# Antibody Fv variants against a CENP-V/GFA domain-containing protein

Target, from Arthrodermataceae: MSSKIPDTLTGGCLCKEIQYTIEIPKDISWPPDPHTCWCTQCRKATGSIILHFITFHPSTVKWNGTPAEFVSSAQGRRGFCSKCGTSLYFRDIGLPAEIEICSGTLDEEILENPQLAKDLCDPSCGRFWCKREIKSTIYENSAGKRWLEGSKSRLMYDGE

Starting heavy (HC) and light (LC) chains, each numbered sequentially: VH: QVQLVQSGAEVKKPGSSVKVSCKASGYNFSTYALHWVRQAPGQGLEWIGYIVATYDIREYNQNFKDKATITADESTNTAYMELSSLRSEDTAFYFCARLGVAFDYWGQGTTVTVSS VL: DIQLTQSPSSLSASVGDRVTMSCKSSQSLQYRKSSYNLLAWYQQKPGKAPKLLIYWADTLHSGVPSRFSGSGSGTDFTLTISSLQPEDIATYYCHQRMDGDTFGGGTKLEIK

Folding the sequences together gives this model.
């Protein structure tokens, strides 16, 4: 067992009707694309002011229970538990090798490990849609480059 | 066997409107976005907008927000694009297309000609 | 608003030639840390709809002849025809979907 990269990650919805196990490939790029999004869809979909993600290949995610799916845009599909409402993932139907798991759905045992929590939750791979950031929040000093919109749009500078 | 079949050519006078149809088959019309793309004579391709019939989700190119109206009828698997207040520069070939990994399926195109 | 610049605007080549054409983006088309570059190539013959050739910058669409290939990442992309055939006379467009949908101005390919 690697001292830094676990063999699996586990999580699920509030009511536990939907659970997942992520079987981490040994050649994975670590950390697994941890990022945040401030866009209106992420806020409305979760009721939170910000959404945290990690990214995996769908074949690595083993589901127990079947998420319901909401069509949110041309390409966007949002997985959730139809019983308790927990938002579980986002995917772009034109990018079939990626699923973005909502980091808040990871099991407590995963997030109580300080190094794993940092690897999975620190948005080192980007903070997206910062033009819709709710100003004067605790997130002003978070790590990662700030992007005006989606990845590789225009970087935002302090004071924008 | 995904197919997108568009309505026939239109000749219109300035100031009128036109409604182009795109009938889809061979896939789940309601959940895939159907896009519209314009090509003026001798020019390149220009994206107009899309609709996802489920929940009536629409987005438009800013340049077409006051020109085009995109609608869909799930019962007939048909998308429509209406162009209003036609001008001579609206003369073009108009395509519908499905977005999957890219625009993998296209309609045959509808010529709209605006002349007095 | 991502701009795509194709070059050359037109080119002429002989049957059997190796042909290359360029598409340059004003912003990176690489989706996060993934291998995806959200760029596609289309072939359009006069009076016809565009036909998808390449997606994700380098992935050949089903049914497209293997003489077509795509390469590049980030902002610089290339379409290559390894051995030009008479039926390859067309205009070629690149297209991005990283942010909205934008097409390049096209490269018109003619046979000498």
């Amino acid at each position: 067992m690697s001292s830094k990269i676990p063999d699996t990650l586990t999580g699920g919805c509030l009511c536990k009707e939907i659970q997942y196990t992520i079987e981490i490939p040994k050649d994975i790029s670590w950390p697994p694309d941890p990022h945040t999004c401030w866009c209106t869809q992420c806020r409305k979909a979760t009721g939170s002011i910000i959404l945290h993600f990690i990214t995996f290949h769908p074949s690595t995610v083993k589901w127990n229970g079947t998420p319901a799916e909401f069509v949110s845009s041309a390409q966007g599909r949002r997985g959730f538990c139809s019983k308790c409402g927990t938002s579980l993932y986002f995917r772009d139907i034109g990018l079939p090798a990626e699923i973005e798991i909502c980091s808040g759905t990871l099991d407590e045992e995963i997030l109580e490990n300080p190094q794993l929590a940092k690897d999975l939750c620190d948005p080192s791979c980007g903070r997206f849609w910062c033009k819709r950031e709710i100003k004067s929040t605790i997130y002003e000093n978070s790590a990662g480059k700030r992007w005006l919109e989606g990845s590789k749009s225009r970087l935002m500078y302090d004071g924008e | 066997q995904v197919q997108l079949v568009q309505s026939g050519a239109e000749v219109k006078k300035p100031g009128s409107s036109v409604k182009v149809s795109c009938k889809a088959s061979g896939y789940n019309f309601s959940t895939y976005a159907l896009h519209w793309v314009r090509q003026a004579p001798g020019q390149g391709l220009e994206w107009i907008g899309y609709i996802v019939a489920t929940y009536d989700i629409r987005e438009y190119n800013q340049n077409f927000k006051d020109k085009a109206t995109i609608t869909a009828d799930e019962s007939t698997n048909t998308a429509y694009m209406e162009l209003s207040s036609l001008r001579s520069e609206d003369t073009a070939f108009y395509f519908c297309a499905r977005l999957g990994v890219a625009f993998d399926y296209w309609g045959q195109g509808t010529t709209v000609t605006v002349s007095s | 608003d991502i701009q795509l610049t194709q070059s050359p605007s037109s080119l002429s080549a002989s049957v059997g030639d190796r042909v290359t054409m360029s598409c340059k983006s004003s912003q990176s088309l690489q989706y996060r840390k993934s291998s995806y570059n959200l760029l596609a190539w289309y072939q359009q013959k006069p009076g016809k709809a565009p036909k998808l050739l390449i997606y994700w910058a380098d992935t050949l669409h089903s049914g497209v002849p293997s003489r077509f290939s795509g390469s590049g990442s980030g902002t610089d992309f290339t379409l290559t025809i390894s051995s030009l055939q008479p039926e390859d006379i067309a205009t070629y467009y690149c297209h991005q979907r990283m942010d909205g949908d934008t097409f390049g101005g096209g490269t018109k390919l003619e046979i000498k």

All structures and binding outcomes here come from computation, not measurement.

## LC Y31M

Problem: LC Y31 packs against target L95 and E98 and hydrogen-bonds to E100. What does methionine do here?

Solution: The predicted effect is strongly negative, with no reliable pose. Methionine lacks both the ring and the hydroxyl, which probably suit this mixed hydrophobic and acidic patch.

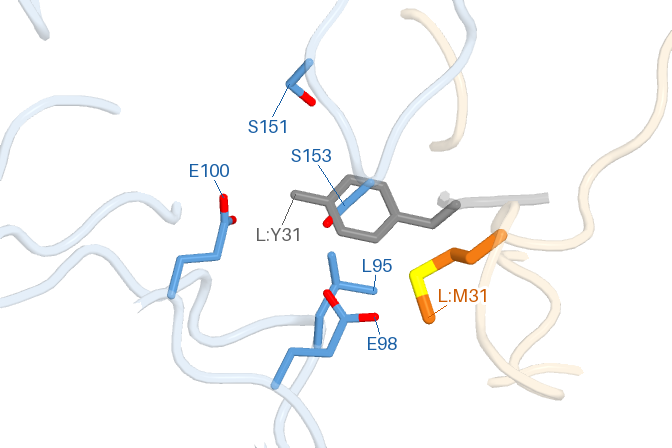
LC Y31M near target L95, E98 and E100, with the old side chain gray, the new one orange and target residues blue. These views use one predicted model apiece and draw its polar contacts as dashes; only those that persist from model to model count as bonds in the text.

## HC T31L and LC R32G

Problem: HC T31's backbone hydrogen-bonds to target R77, while LC R32 touches target H35 and forms salt bridges with D33 and E100. How do leucine and glycine fare?

Solution: The variant is less likely to bind, by the model. Its placement is uncertain, and neither mutation can be blamed individually.

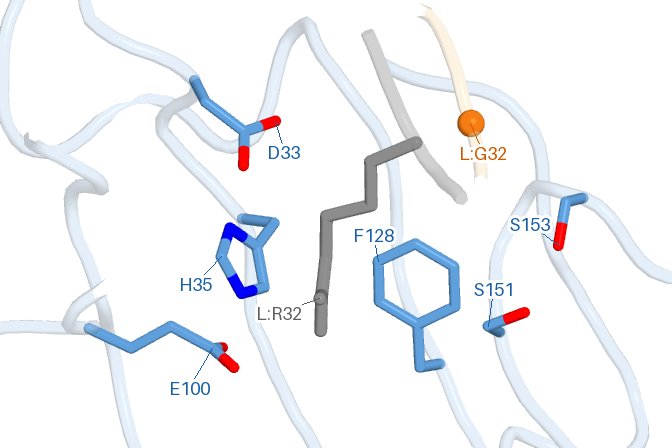
LC R32G near target D33, H35 and E100.

## LC S28F

Problem: LC S28 rests against target K152. Does a large ring change anything?

Solution: The prediction is about level. Phenylalanine touches the same lysine, apparently adding nothing useful.

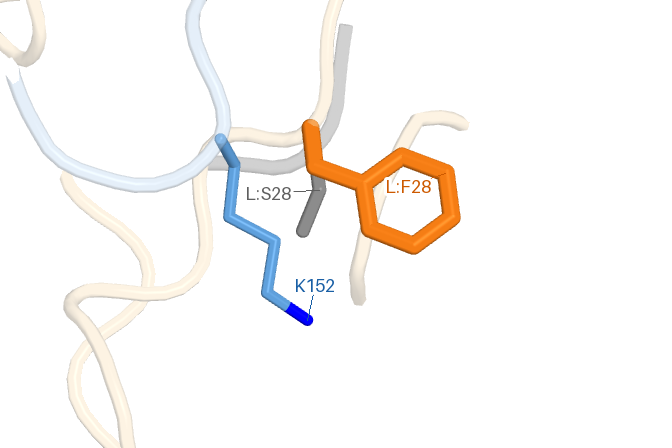
LC S28F beside target K152.

## LC S28T

Problem: What if LC S28, against target K152, becomes threonine?

Solution: The score hardly moves. Threonine makes no lasting target contact, suggesting this position contributes little.

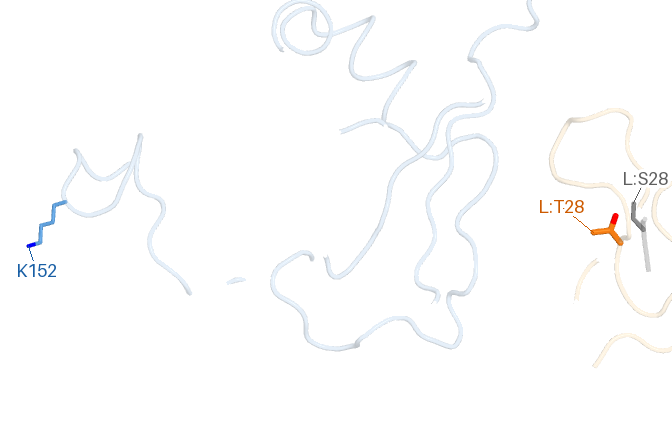
LC S28T beside target K152.

## HC Y55L and LC Y36F

Problem: HC Y55 packs against target F70. LC Y36 covers target L95, A97 and E98, hydrogen-bonding to A97's backbone. What follows when leucine and phenylalanine replace them?

Solution: The variant falls far behind in the prediction and cannot be placed confidently. Both hydroxyls and one ring disappear together, leaving the cause unresolved.

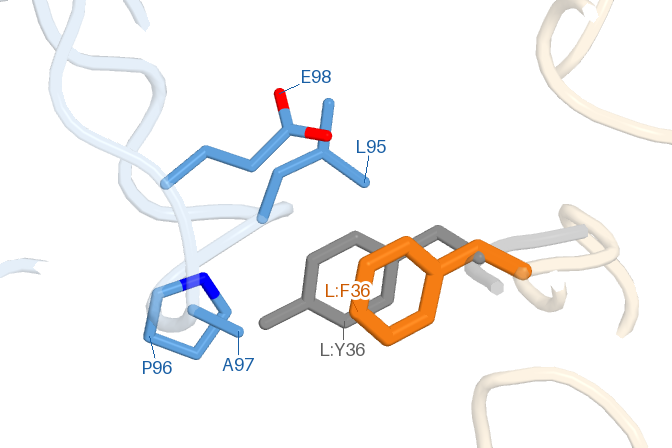
LC Y36F near target L95, P96, A97 and E98.

## HC A33F

Problem: HC A33 sits against target A74. How does phenylalanine fare there?

Solution: It is far inferior by the score, with no dependable pose. Two touching alanines probably leave too little room for a ring.

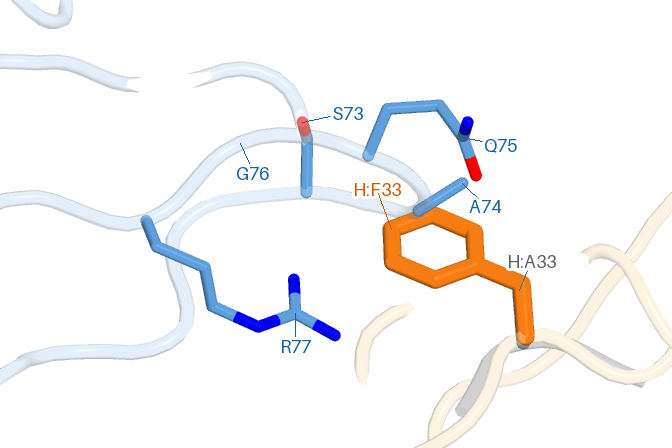
HC A33F, laid onto the earlier design's pose, near target S73, A74 and Q75.

## LC R97Y

Problem: LC R97 packs against target Q75 and forms a salt bridge with D92. What is tyrosine's effect?

Solution: Binding becomes much less likely, by the model, and the pose is uncertain. Losing the positive charge opposite target D92 is a plausible cause.

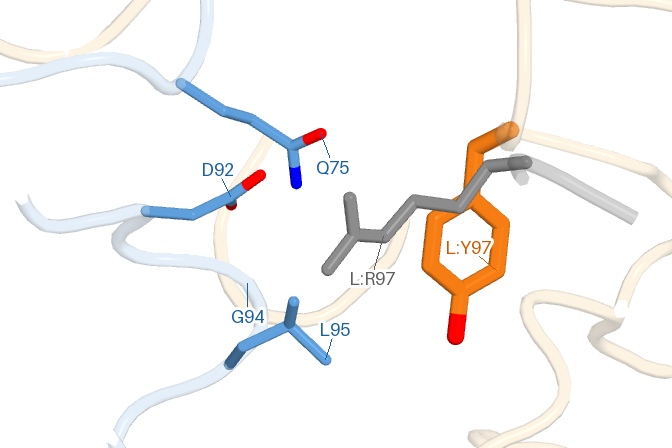
LC R97Y near target Q75 and D92.

## HC Y50M and LC D99Y

Problem: HC Y50 touches target A74 and hydrogen-bonds to its backbone, while LC D99 lies near the similarly charged target E149. What do methionine and tyrosine bring?

Solution: Their predicted effect is strongly negative, and no convincing pose emerges. Any relief of repulsion may be outweighed by losing HC Y50 or adding LC bulk.

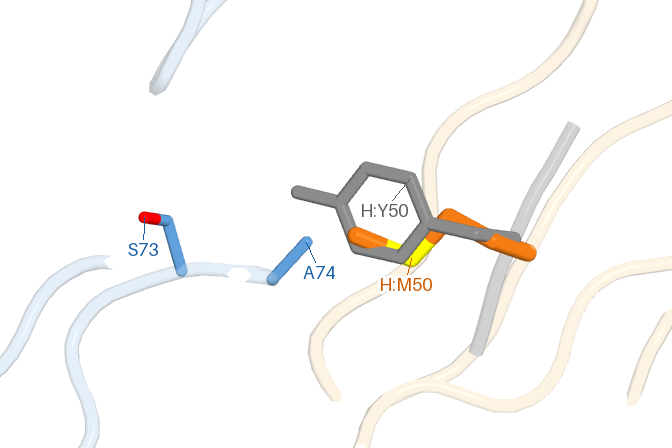
HC Y50M near target S73 and A74.

## LC Y31G

Problem: LC Y31 contacts target L95, E98 and E100. What happens with glycine?

Solution: The variant comes out behind in the prediction. Glycine holds no steady contact, and the pose shifts: HC V101 gains a backbone bond to target Q75, but HC Y32 leaves target I93. As with methionine, the ring and hydroxyl are probably missed.

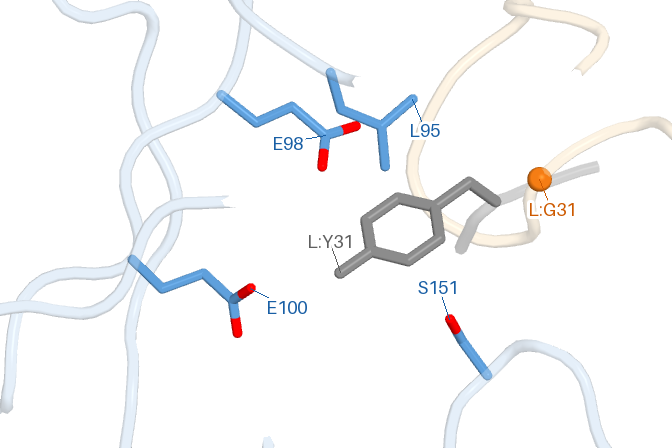
LC Y31G near target L95, E98 and E100.

## HC Y55N

Problem: HC Y55 leans on target F70. How does the smaller, polar asparagine compare?

Solution: It is superior by the score and becomes the best design so far. Asparagine still touches target F70 and adds a hydrogen bond to V71's backbone. HC T54 and I57 gain contacts with target V71 and S73, respectively, though LC Y31 loses target E98. The short amide probably lets the loop settle closer.

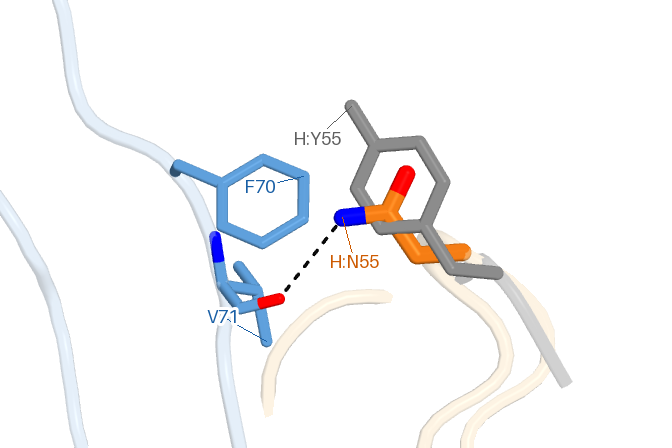
HC Y55N beside target F70 and V71.

## HC G100I and LC R32G

Problem: HC G100's backbone bonds to target Q75. LC R32 now forms salt bridges with target D33, E98 and E100, bonds to T55 and touches H35 and F128. What do isoleucine and glycine do, added to HC Y55N?

Solution: The variant is more likely to bind, by the model, so both mutations join the best design so far. HC I100 keeps the backbone bond and adds hydrophobic packing against target I93. LC G32 only grazes target K152, while LC Y31 regains target E98. The new packing may help, but neither mutation is tested alone, and LC R32G also appears in an earlier unfavorable pair.

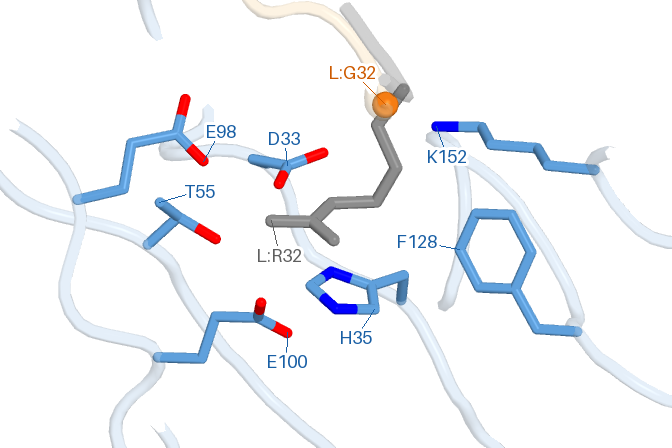
LC R32G near target D33, H35, E98, E100 and K152.

## HC T31Y and LC S28G

Problem: HC T31 bonds to target R77 through its backbone, and LC S28 now just brushes target S153. What do tyrosine and glycine change?

Solution: The predicted effect is roughly neutral, and neither is kept. HC Y31 retains the bond and reaches target V71, while LC G28 has no stable contact. LC Y31 loses target E98 and LC Y36 loses target A97, possibly offsetting the gain.

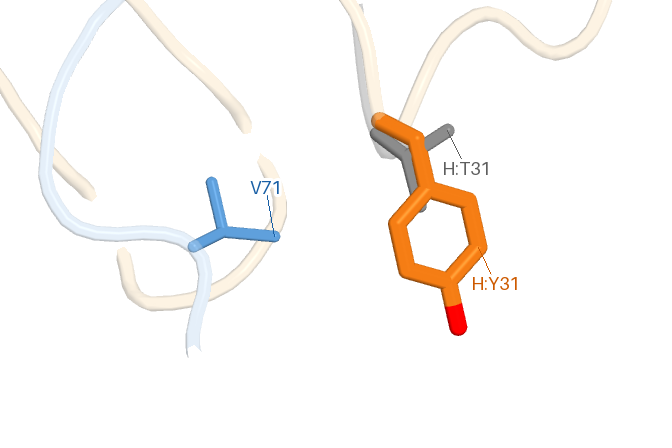
HC T31Y beside target V71.

## HC T31Y/V52L

Problem: HC T31 has its backbone bond to target R77, and HC V52 lightly touches target V71, S73 and A74. How do tyrosine and leucine fare together?

Solution: They are inferior by the score. HC Y31 gains hydrogen bonds to target E69 and R77, and both new residues pack against target V71. However, LC Y36 loses its bond to target A97, and LC R97 leaves target Q75. Crowding by leucine is possible but unproven.

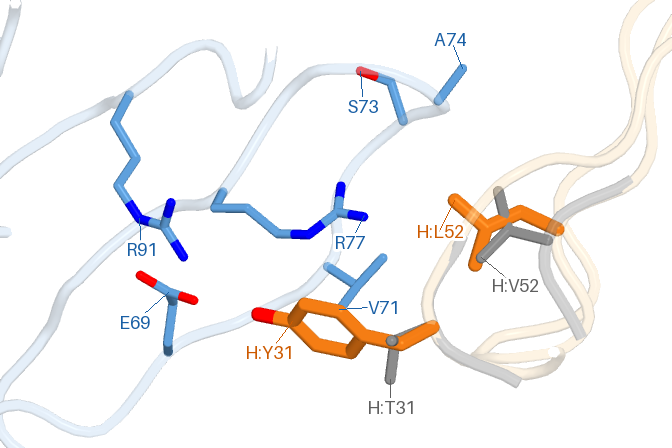
HC T31Y/V52L near target E69, V71, S73, A74 and R77.

## HC T31F and LC Q27E

Problem: HC T31's backbone holds target R77, and LC Q27 skims target S153. What comes of phenylalanine and glutamate?

Solution: The variant roughly ties in the prediction and is not kept. The pose shifts, HC F31 reaches target V71, and LC E27 finds no steady partner. The bond to target R77 survives, presumably because it needs only the binder's backbone.

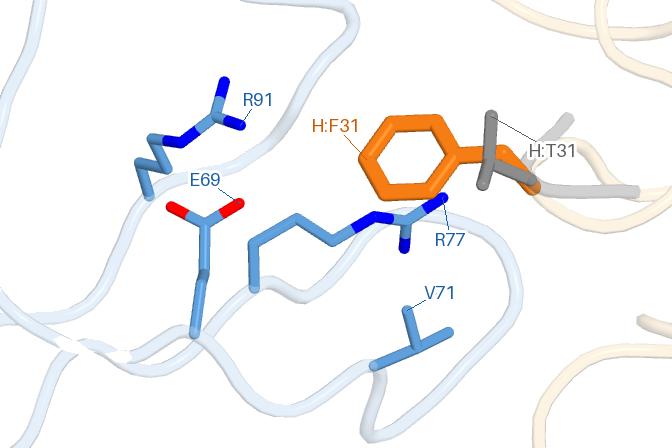
HC T31F near target E69, V71 and R77.

## LC Y36L

Problem: LC Y36 spans target L95, A97 and E98 and bonds to A97's backbone. What does leucine do instead?

Solution: The predicted effect is negative. Leucine only grazes target L95, and LC R97 loses target Q75. Tyrosine's reach and hydroxyl probably suit this loop, consistent with the earlier pair containing LC Y36F.

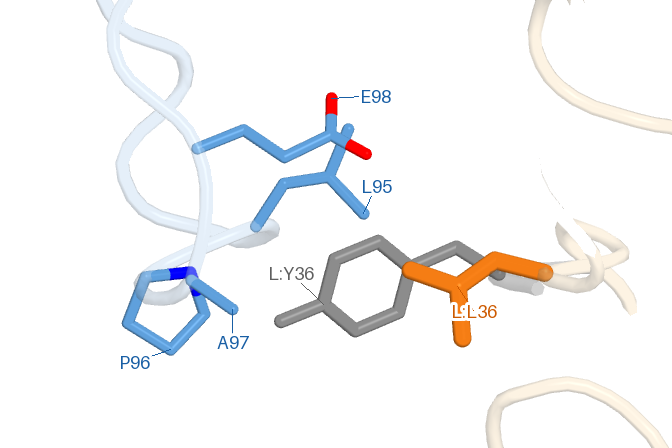
LC Y36L near target L95, P96, A97 and E98.

## HC A33M

Problem: HC A33 meets target A74. How does flexible methionine compare?

Solution: It comes out far behind in the prediction. Methionine touches target A74 and Q75, but the pose shifts: HC Y50 loses its bond to target A74, and HC I57 leaves target V71 and S72. Like phenylalanine, it probably takes up too much space.

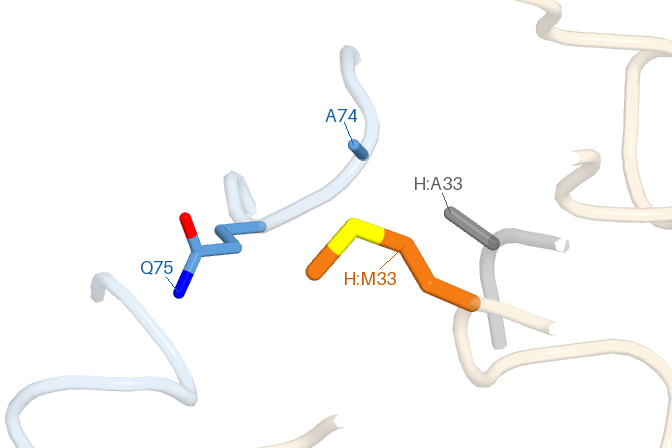
HC A33M beside target A74 and Q75.

## What the target wants

The overall best design carries HC Y55N/G100I and LC R32G. It is far superior to the start by the score, with a confidently predicted interface.

Its sequence: VH: QVQLVQSGAEVKKPGSSVKVSCKASGYNFSTYALHWVRQAPGQGLEWIGYIVATNDIREYNQNFKDKATITADESTNTAYMELSSLRSEDTAFYFCARLIVAFDYWGQGTTVTVSS VL: DIQLTQSPSSLSASVGDRVTMSCKSSQSLQYGKSSYNLLAWYQQKPGKAPKLLIYWADTLHSGVPSRFSGSGSGTDFTLTISSLQPEDIATYYCHQRMDGDTFGGGTKLEIK

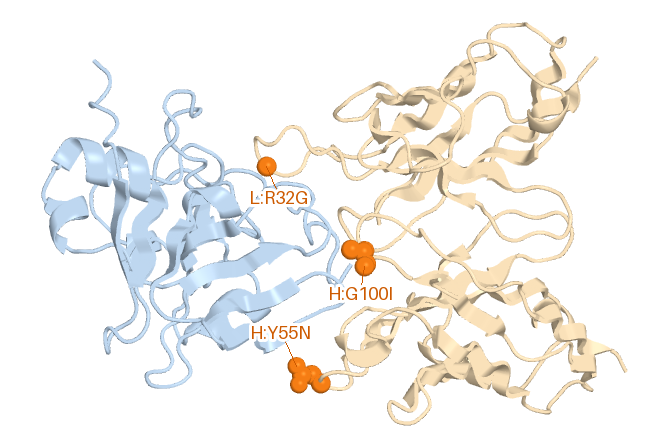
The final complex, target pale blue and binder pale orange, with side chains that differ from the start as orange spheres.

Along target F70 to Q75, the predictions favor a close fit and hydrogen bonds to the target's backbone. That means a small residue at HC 33 and asparagine at HC 55, with HC Y50 retained against target A74 and HC I57 against target V71 to S73.

Along target D92 to E100, they favor a positive charge at LC 97 and tyrosines at LC 31 and 36, whose rings cover target L95 while their hydroxyls find polar partners. LC W56 contacts target G94 and P96 throughout the retained designs. Isoleucine at HC 100 offers a hydrophobic partner for target I93, though its benefit is seen only alongside LC R32G.

LC 28 appears tolerant, and aromatic residues at HC 31 bring no net gain in the pairs tried. The predictions argue against enlarging HC A33, replacing LC Y31 or Y36, or giving up LC R97's salt bridge with target D92.